Replacements in a nanobody directed at Ktedonobacter AlpA

A small, largely helical protein offers a binder little room, and in the phage transcriptional regulator AlpA from Ktedonobacter, nonpolar side chains are interspersed with many charged ones. The chemical problem was to cover nonpolar surface without stranding polar groups that would otherwise be satisfied by water. The binder was a nanobody of 121 residues, numbered sequentially along the chain rather than by an antibody scheme.

Target sequence: MSKLKRKVAVVESVFLTVKDVADLFQVDRSTVYNWMYYAGLPSMRVGRRSRRFERSQIEAWAKSREG

Starting nanobody: DVQLQESGGGSVQAGGSLTLSCTASGLTSSEITMGWYRQAPGKERELIATIYSPRLISYKDSVQGRFIITRDNTGDNTKSTVTLQMNRLKPEDTAVYYCNTRDITTREKTWGQGTRVTVSS

Computed backbone of the complex, before any changes:
Amino acid sequence: MSKLKRKVAVVESVFLTVKDVADLFQVDRSTVYNWMYYAGLPSMRVGRRSRRFERSQIEAWAKSREG
Amino acid sequence: DVQLQESGGGSVQAGGSLTLSCTASGLTSSEITMGWYRQAPGKERELIATIYSPRLISYKDSVQGRFIITRDNTGDNTKSTVTLQMNRLKPEDTAVYYCNTRDITTREKTWGQGTRVTVSS
């Protein structure tokens, strides 16, 4: 438990959570999920139900949608 | 430095419309989101609409279908103007409305001074 908890915490310091993405783009968390499901926002799973977002992939994704 | 200038506030009767405008200047990047928040007396400031591009727009449920956010950037991306068209206004829409920017690379936020909207029944 503590060993797994520490590894998750380190991952979170490098990658963004759903809340972090929502705060960054100034949207609700539900919008971030809609982007994942319907707009191709790249994400990765950490554990069973946690989602993480790599900063450079998100910025590239957002830039591709400026058109 | 980023500077925000808001306009378009005022008083209107319920059912009416208002258009808010906000121009951000001094931008050094096109990697910003722009948004509108509002704060009613005694309440917390709440996010109501955001735009990164015409394909990335979000609305709070309470304004969905009534408010329309649009954004125009200058060709050199040093200025960006967002417009919030507010239709079918209700007394509960009465608040000070704030424009803001969020740079998605640096995470910096800039807030406007606020513009008052009053909707009388």
């Amino acid at each position: 438990m503590s060993k797994l908890k520490r590894k998750v915490a380190v991952v979170e310091s490098v990658f963004l959570t759903v809340k972090d993405v929502a705060d960054l783009f100034q949207v609700d968390r539900s919008t971030v999920y809609n982007w994942m499901y319907y707009a191709g926002l790249p994400s990765m799973r950490v554990g069973r139900r946690s989602r993480r977002f790599e900063r450079s992939q998100i910025e590239a994704w957002a830039k591709s949608r400026e058109g | 430095d980023v500077q925000l200038q808001e306009s378009g506030g005022g008083s209107v009767q319920a059912g009416g419309s208002l258009t808010l405008s906000c121009t951000a200047s001094g931008l050094t990047s096109s990697e910003i989101t722009m948004g509108w928040y509002r704060q009613a007396p005694g309440k917390e400031r709440e996010l109501i609409a955001t735009i990164y591009s015409p394909r990335l727009i979000s609305y709070k449920d309470s304004v969905q279908g009534r408010f329309i956010i649009t954004r125009d950037n200058t060709g050199d991306n040093t200025k960006s103007t967002v417009t919030l068209q507010m239709n079918r206004l209700k007394p509960e829409d009465t608040a000070v409305y704030y424009c803001n920017t969020r740079d998605i690379t640096t995470r910096e936020k800039t807030w406007g001074q606020g513009t008052r909207v009053t909707v009388s029944s």

All structures and binding changes here came from computation, and none was measured. Each variant was compared with the parent, meaning the best design up to that point. The starting nanobody could not be placed reliably on the target.

With T33W in CDR1, the binder was predicted to underperform the parent. Tryptophan put a large aromatic ring where a small hydroxyl-bearing side chain had been, but neither complex was placed reliably enough to show what it met. Thr33 was kept.

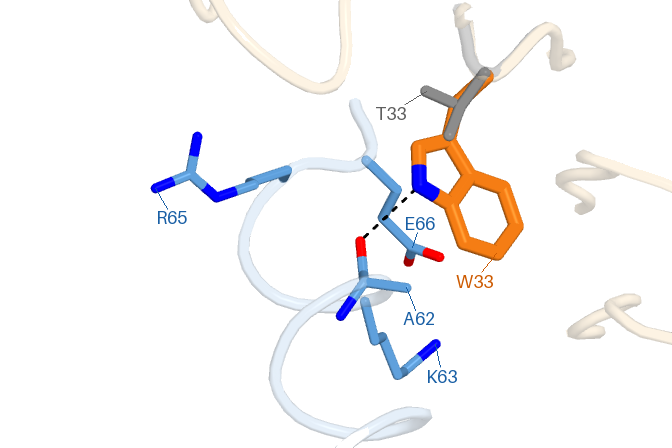
T33W near target Ala62, Lys63, Arg65 and Glu66, with the old binder laid onto the new pose, the old side chain gray, the new one orange and target residues blue. These views use one predicted model apiece and draw its polar contacts as dashes; some don't hold up in repeat predictions, and the text doesn't count them.

Upon R107Q in CDR3, the complex was predicted to form about as readily as before. Removing the positive charge left the binding mode unresolved, and Arg107 stayed.

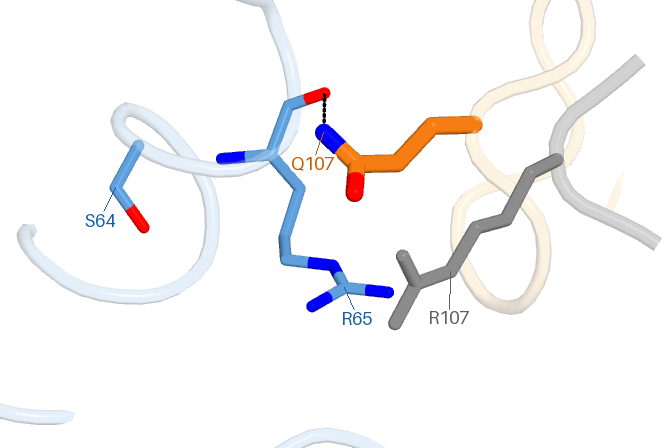
R107Q near target Ser64 and Arg65, with the old binder laid onto the new pose.

The T105D variant was set against the parent, and its computed binding was inferior. This put a negative charge in CDR3, but there were no dependable contacts to explain the decline. It was dropped.

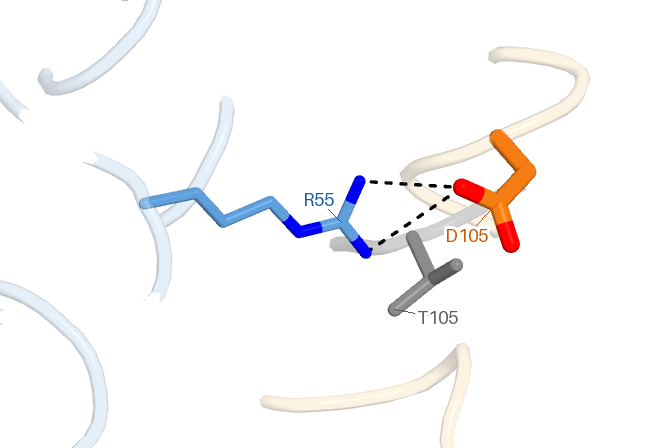
T105D near target Arg55, with the old binder laid onto the new pose.

Once G35Y+L56A+T105E was introduced, the modelled interaction weakened. The set added bulk in CDR1, trimmed a nonpolar side chain in CDR2 and again made binder position 105 acidic. With the placement still uncertain, the loss could not be assigned to any one replacement, and none was retained.

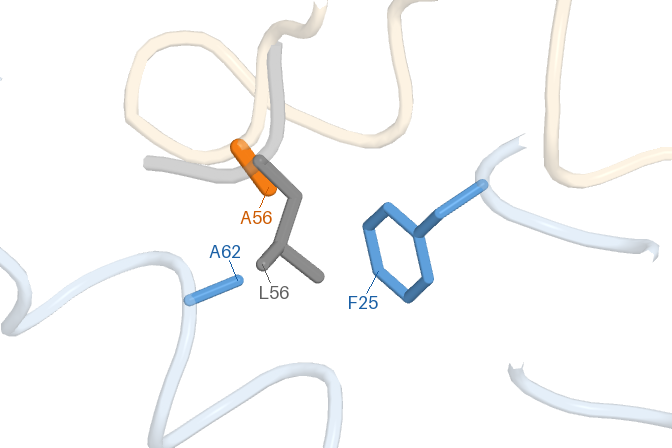
L56A near target Phe25 and Ala62, with the old binder laid onto the new pose.

With K109Q in place, the binder fell short of the parent in the prediction. A CDR3 charge became a neutral amide, and no trustworthy structure showed why that mattered. Lys109 remained.

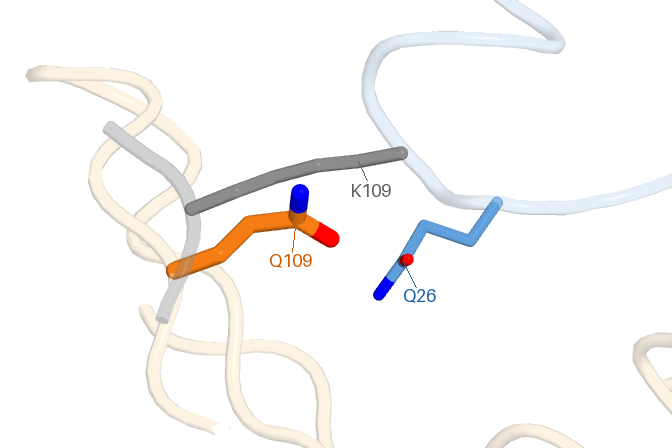
K109Q near target Gln26.

Upon I104L, the modelled complex formed about as readily as the parent's. Moving the branch point of this nonpolar CDR3 side chain did not settle the binding mode, and the replacement was not adopted.

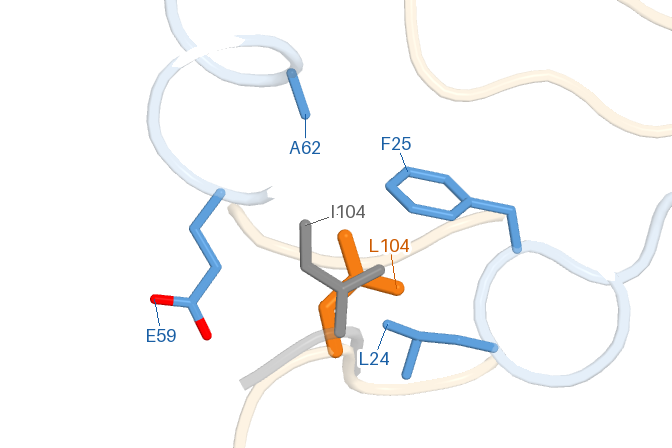
I104L near target Leu24, Phe25, Glu59 and Ala62.

The S30A variant's predicted binding was essentially indistinguishable from the parent's. Deleting this CDR1 hydroxyl also left the placement unresolved, so the starting sequence remained the parent.

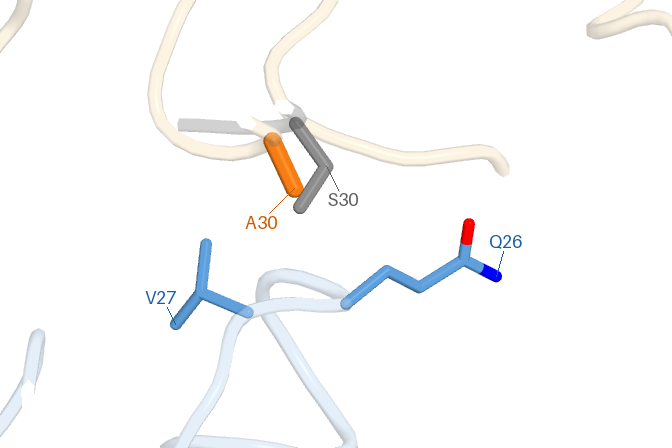
S30A near target Gln26 and Val27, with the old binder laid onto the new pose.

Once E31I was introduced in CDR1, the predicted interaction strengthened. The nanobody now took up a well-defined position, with its Ile31 resting against Glu59, Ala62 and Lys63 on a target helix. Isoleucine can cover an alanine methyl group and the hydrocarbon stems of charged neighbors, whereas the old glutamate might have been repelled by target Glu59. That remained an inference, since the earlier contacts were unknown. This variant became the parent.

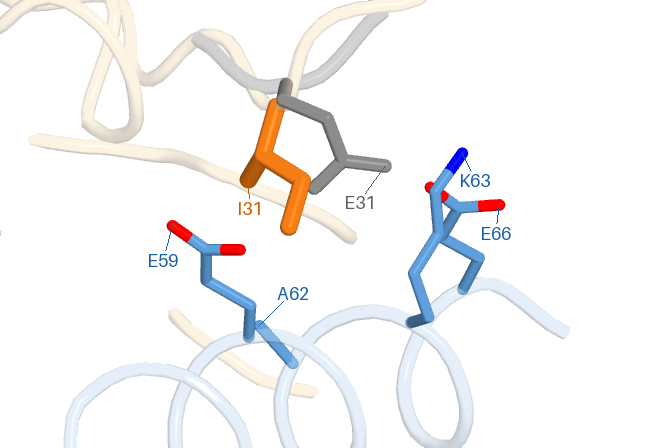
E31I near target Glu59, Ala62, Lys63 and Glu66.

With S58G+R102A+I104V in place, the binder was predicted to outperform the parent. In CDR2, Ser58 had leaned on target Val27, while Gly58 only grazed Val27 and Thr31. In CDR3, Arg102 had lain against target Leu24 and Gln26, and Ala102 kept just the Gln26 contact. Val104 preserved the isoleucine's contacts with target Leu24 and Phe25 and its backbone hydrogen bond to target Arg55.

Elsewhere, framework Tyr37 reached target Gln26, and binder Leu47 and Thr50 met target Val27. The smaller side chains may have let the surfaces sit closer, though this variant could not apportion the credit. All three were carried forward.

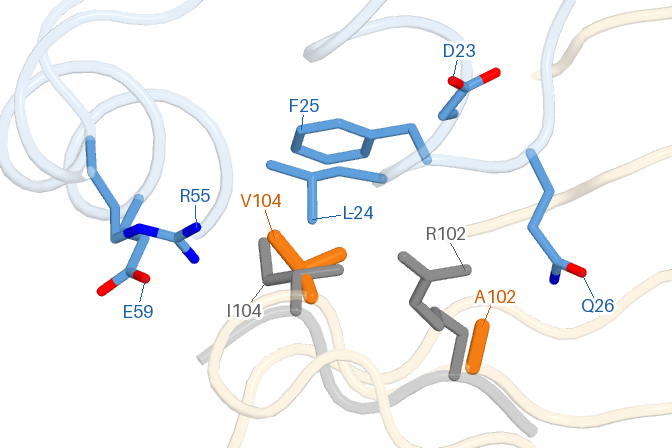
I104V and R102A near target Asp23, Leu24, Phe25, Gln26, Arg55 and Glu59.

Upon T50D+Y52M+P54I, all in CDR2, the complex was predicted to form less readily. Binder Thr50 had hydrogen-bonded to the backbone of target Gln26 and touched Gln26 and Val27. Asp50 instead bonded to target Thr31 and the Asp28 backbone, lying against Val27 and Thr31. Binder Tyr52 had covered target Ala62 and Glu66 and hydrogen-bonded to the latter, whereas Met52 lay on Phe25 and Val27. Position 54 made no consistent contact in either form.

The whole nanobody shifted. Its Thr33 and Leu47 found new contacts, but Ile31 left its helical patch altogether. The new interactions apparently did not repay those lost, and the set was discarded.

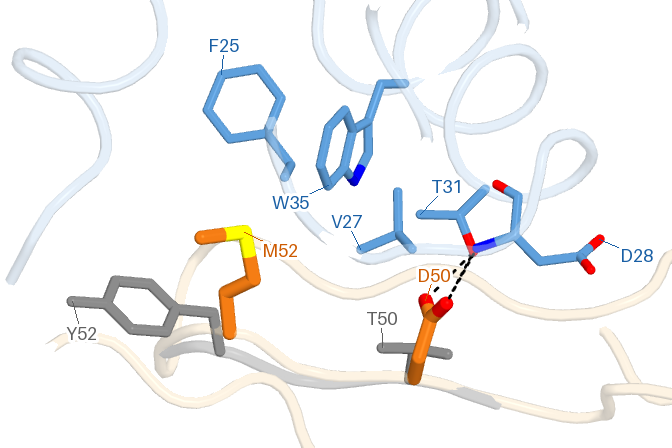
T50D and Y52M near target Phe25, Val27, Asp28, Thr31 and Trp35, with the old binder laid onto the new pose.

The A102R variant, a single reversion, was computed to bind less well than the parent. Where alanine touched only target Gln26, arginine also reached Leu24 and hydrogen-bonded to the Asp23 backbone. However, binder Tyr37 lost its contact with target Gln26, and Thr50 its contact with Val27. The long, charged side chain may have cost more to accommodate than its hydrogen bond returned. Ala102 was kept, now with evidence that it had contributed to the earlier gain.

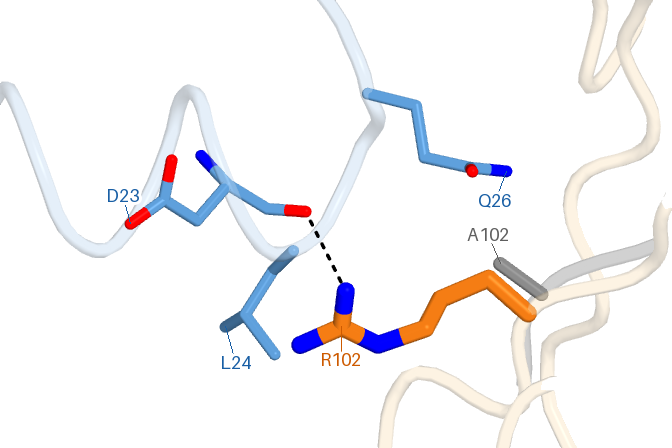
A102R near target Asp23, Leu24 and Gln26.

Once N100L was introduced in CDR3, the computed interaction strengthened. Asn100 had hydrogen-bonded to target Gln26, and leucine simply lay against that residue. Binder Thr33 also lost a hydrogen bond to Gln26, and the same Tyr37 and Thr50 contacts lapsed as with A102R, so those contacts alone did not decide the outcome. One possible reason for the gain was that leucine is cheaper to remove from water than an amide. Leu100 joined the parent.

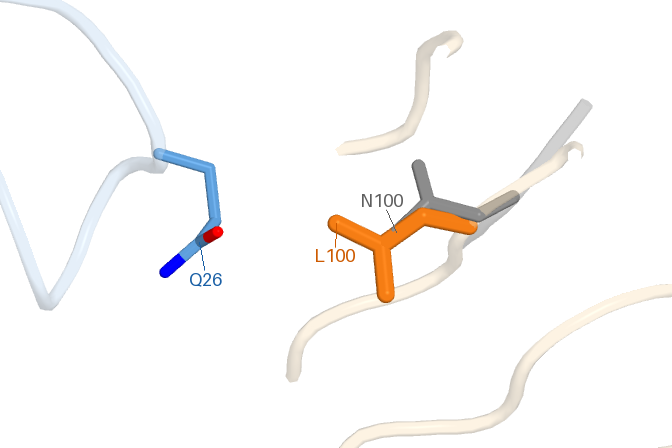
N100L near target Gln26.

With T33M in place, the binder surpassed the parent in predicted binding. Both threonine and methionine contacted target Phe25, but methionine's flexible, sulfur-containing chain is well suited to an aromatic face. The backbones of binder Ser29 and Arg55 gained hydrogen bonds to target Lys63 and Arg65, respectively. Binder Leu47 reached target Asp28, while Tyr52 left target Ala62.

Tryptophan had fared worse here, albeit in the starting sequence, which suggested that adaptable shape mattered more than sheer bulk. Met33 was carried forward.

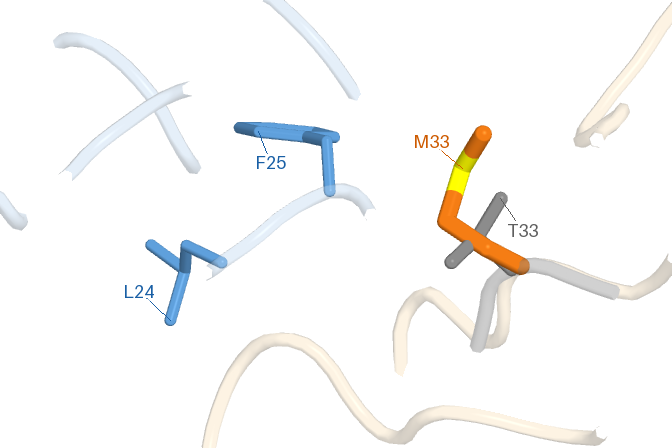
T33M near target Leu24 and Phe25.

Upon S29G+T50A+S53N, the modelled complex formed far less readily. In CDR1, Gly29 no longer made the backbone hydrogen bond to target Lys63. In CDR2, Ala50 still touched target Gln26 but lacked the hydroxyl to bond to its backbone. Ser53 had bonded to the backbone of target Arg65 and rested on Glu66, whereas Asn53 scarcely reached either. Losing these polar anchors together plausibly explained the large decline, although their separate costs were unknown. The parent was retained.

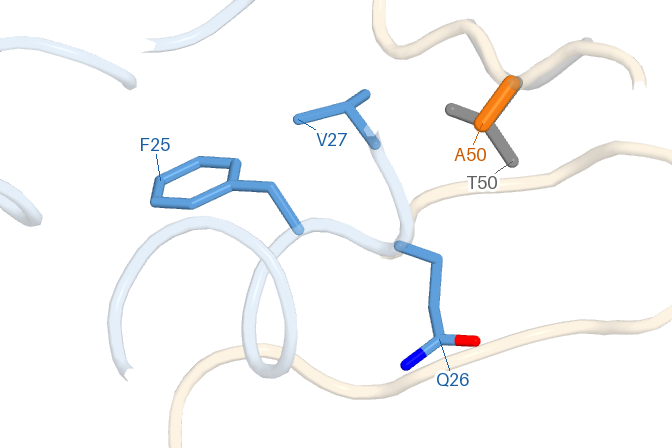
T50A near target Phe25, Gln26 and Val27.

The S30G variant was set against the parent, and their predicted binding proved about equal. Binder Ser30 had no lasting target contact, and glycine only brushed target Lys63. Binder Ser29 lost its backbone bond to Lys63, while Thr105 gained a hydrogen bond to target Glu59, perhaps an even exchange. As with alanine earlier, the position seemed tolerant, and serine stayed.

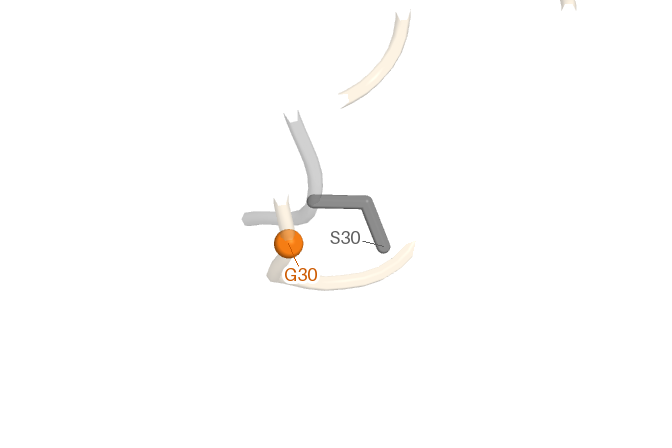
S30G, with no target residue close enough to be drawn.

Once R55K was introduced in CDR2, the modelled interaction persisted essentially unaltered. Lysine kept both the backbone hydrogen bond to target Arg65 and the contact with that residue. The close approach of like charges seen with arginine disappeared without evident benefit, suggesting that it cost little. Binder Arg55 was kept.

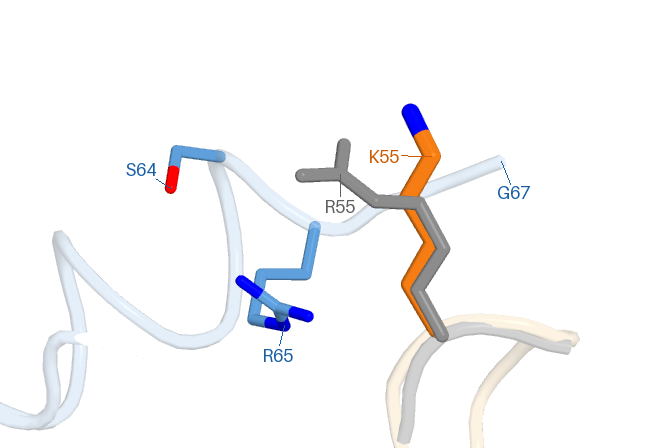
R55K near target Ser64, Arg65 and Gly67.

With L100A+V104R+R107Q in CDR3, the binder was predicted to underperform the parent by a wide margin, and it could no longer be placed reliably. In the parent, Leu100 covered target Gln26, Val104 lay on target Leu24 and Phe25, and Arg107 touched target Leu24 despite nearby target Arg55. Shrinking the leucine and putting a charge on the nonpolar patch were both plausible causes. R107Q alone had been neutral, but only in a design without a defined binding mode, so it could not be cleared. The set was rejected.

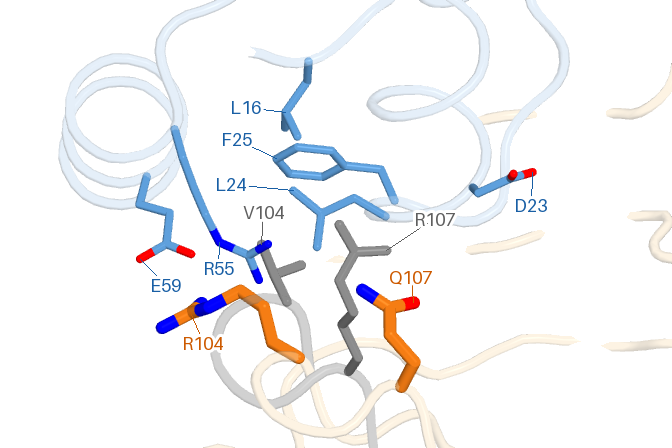
V104R and R107Q near target Leu16, Asp23, Leu24, Phe25, Arg55 and Glu59.

The best design overall was therefore the parent established by T33M, carrying E31I+T33M+S58G+N100L+R102A+I104V. Its predicted binding was far better than that of the start, and its interface was modelled with confidence.

Final nanobody: DVQLQESGGGSVQAGGSLTLSCTASGLTSSIIMMGWYRQAPGKERELIATIYSPRLIGYKDSVQGRFIITRDNTGDNTKSTVTLQMNRLKPEDTAVYYCLTADVTTREKTWGQGTRVTVSS

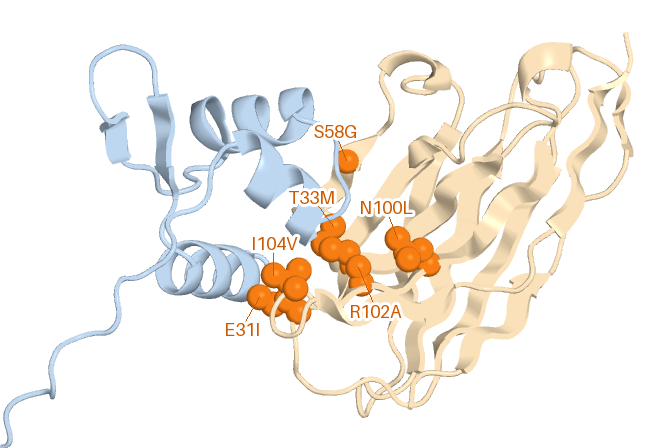
The whole final complex, with the target pale blue, the binder pale orange and side chains that differ from the start shown as orange spheres.

The predictions favored nonpolar binder side chains of moderate size on two target regions. Around target Leu24, Phe25 and Gln26, these were Met33, Leu100 and Val104, with a small alanine at binder position 102. On the helical face, binder Ile31 covered target Glu59, Ala62 and Lys63, and binder Leu56 lay against target Trp35, Trp61 and Ala62. Framework Leu47 added contact along target Gln26 to Asp28.

The favored design also placed hydroxyl groups at the polar sites: binder Tyr37 and Thr50 at target Gln26, Tyr52 at target Glu66, and Ser53 at the backbone of target Arg65. None of these was tested alone. The backbones of binder Val104 and Thr105 bonded to target Arg55, while binder positions 30 and 55 tolerated the replacements tried.

The predictions argued against glutamate at binder position 31, asparagine at 100 and arginine at 102. With less certainty, they disfavored tryptophan at 33, an acid at 105, glutamine at 109, arginine at 104 and combined changes to the CDR2 hydroxyl residues. Throughout, they favored a side chain that fitted its surroundings over one that merely offered another hydrogen bond.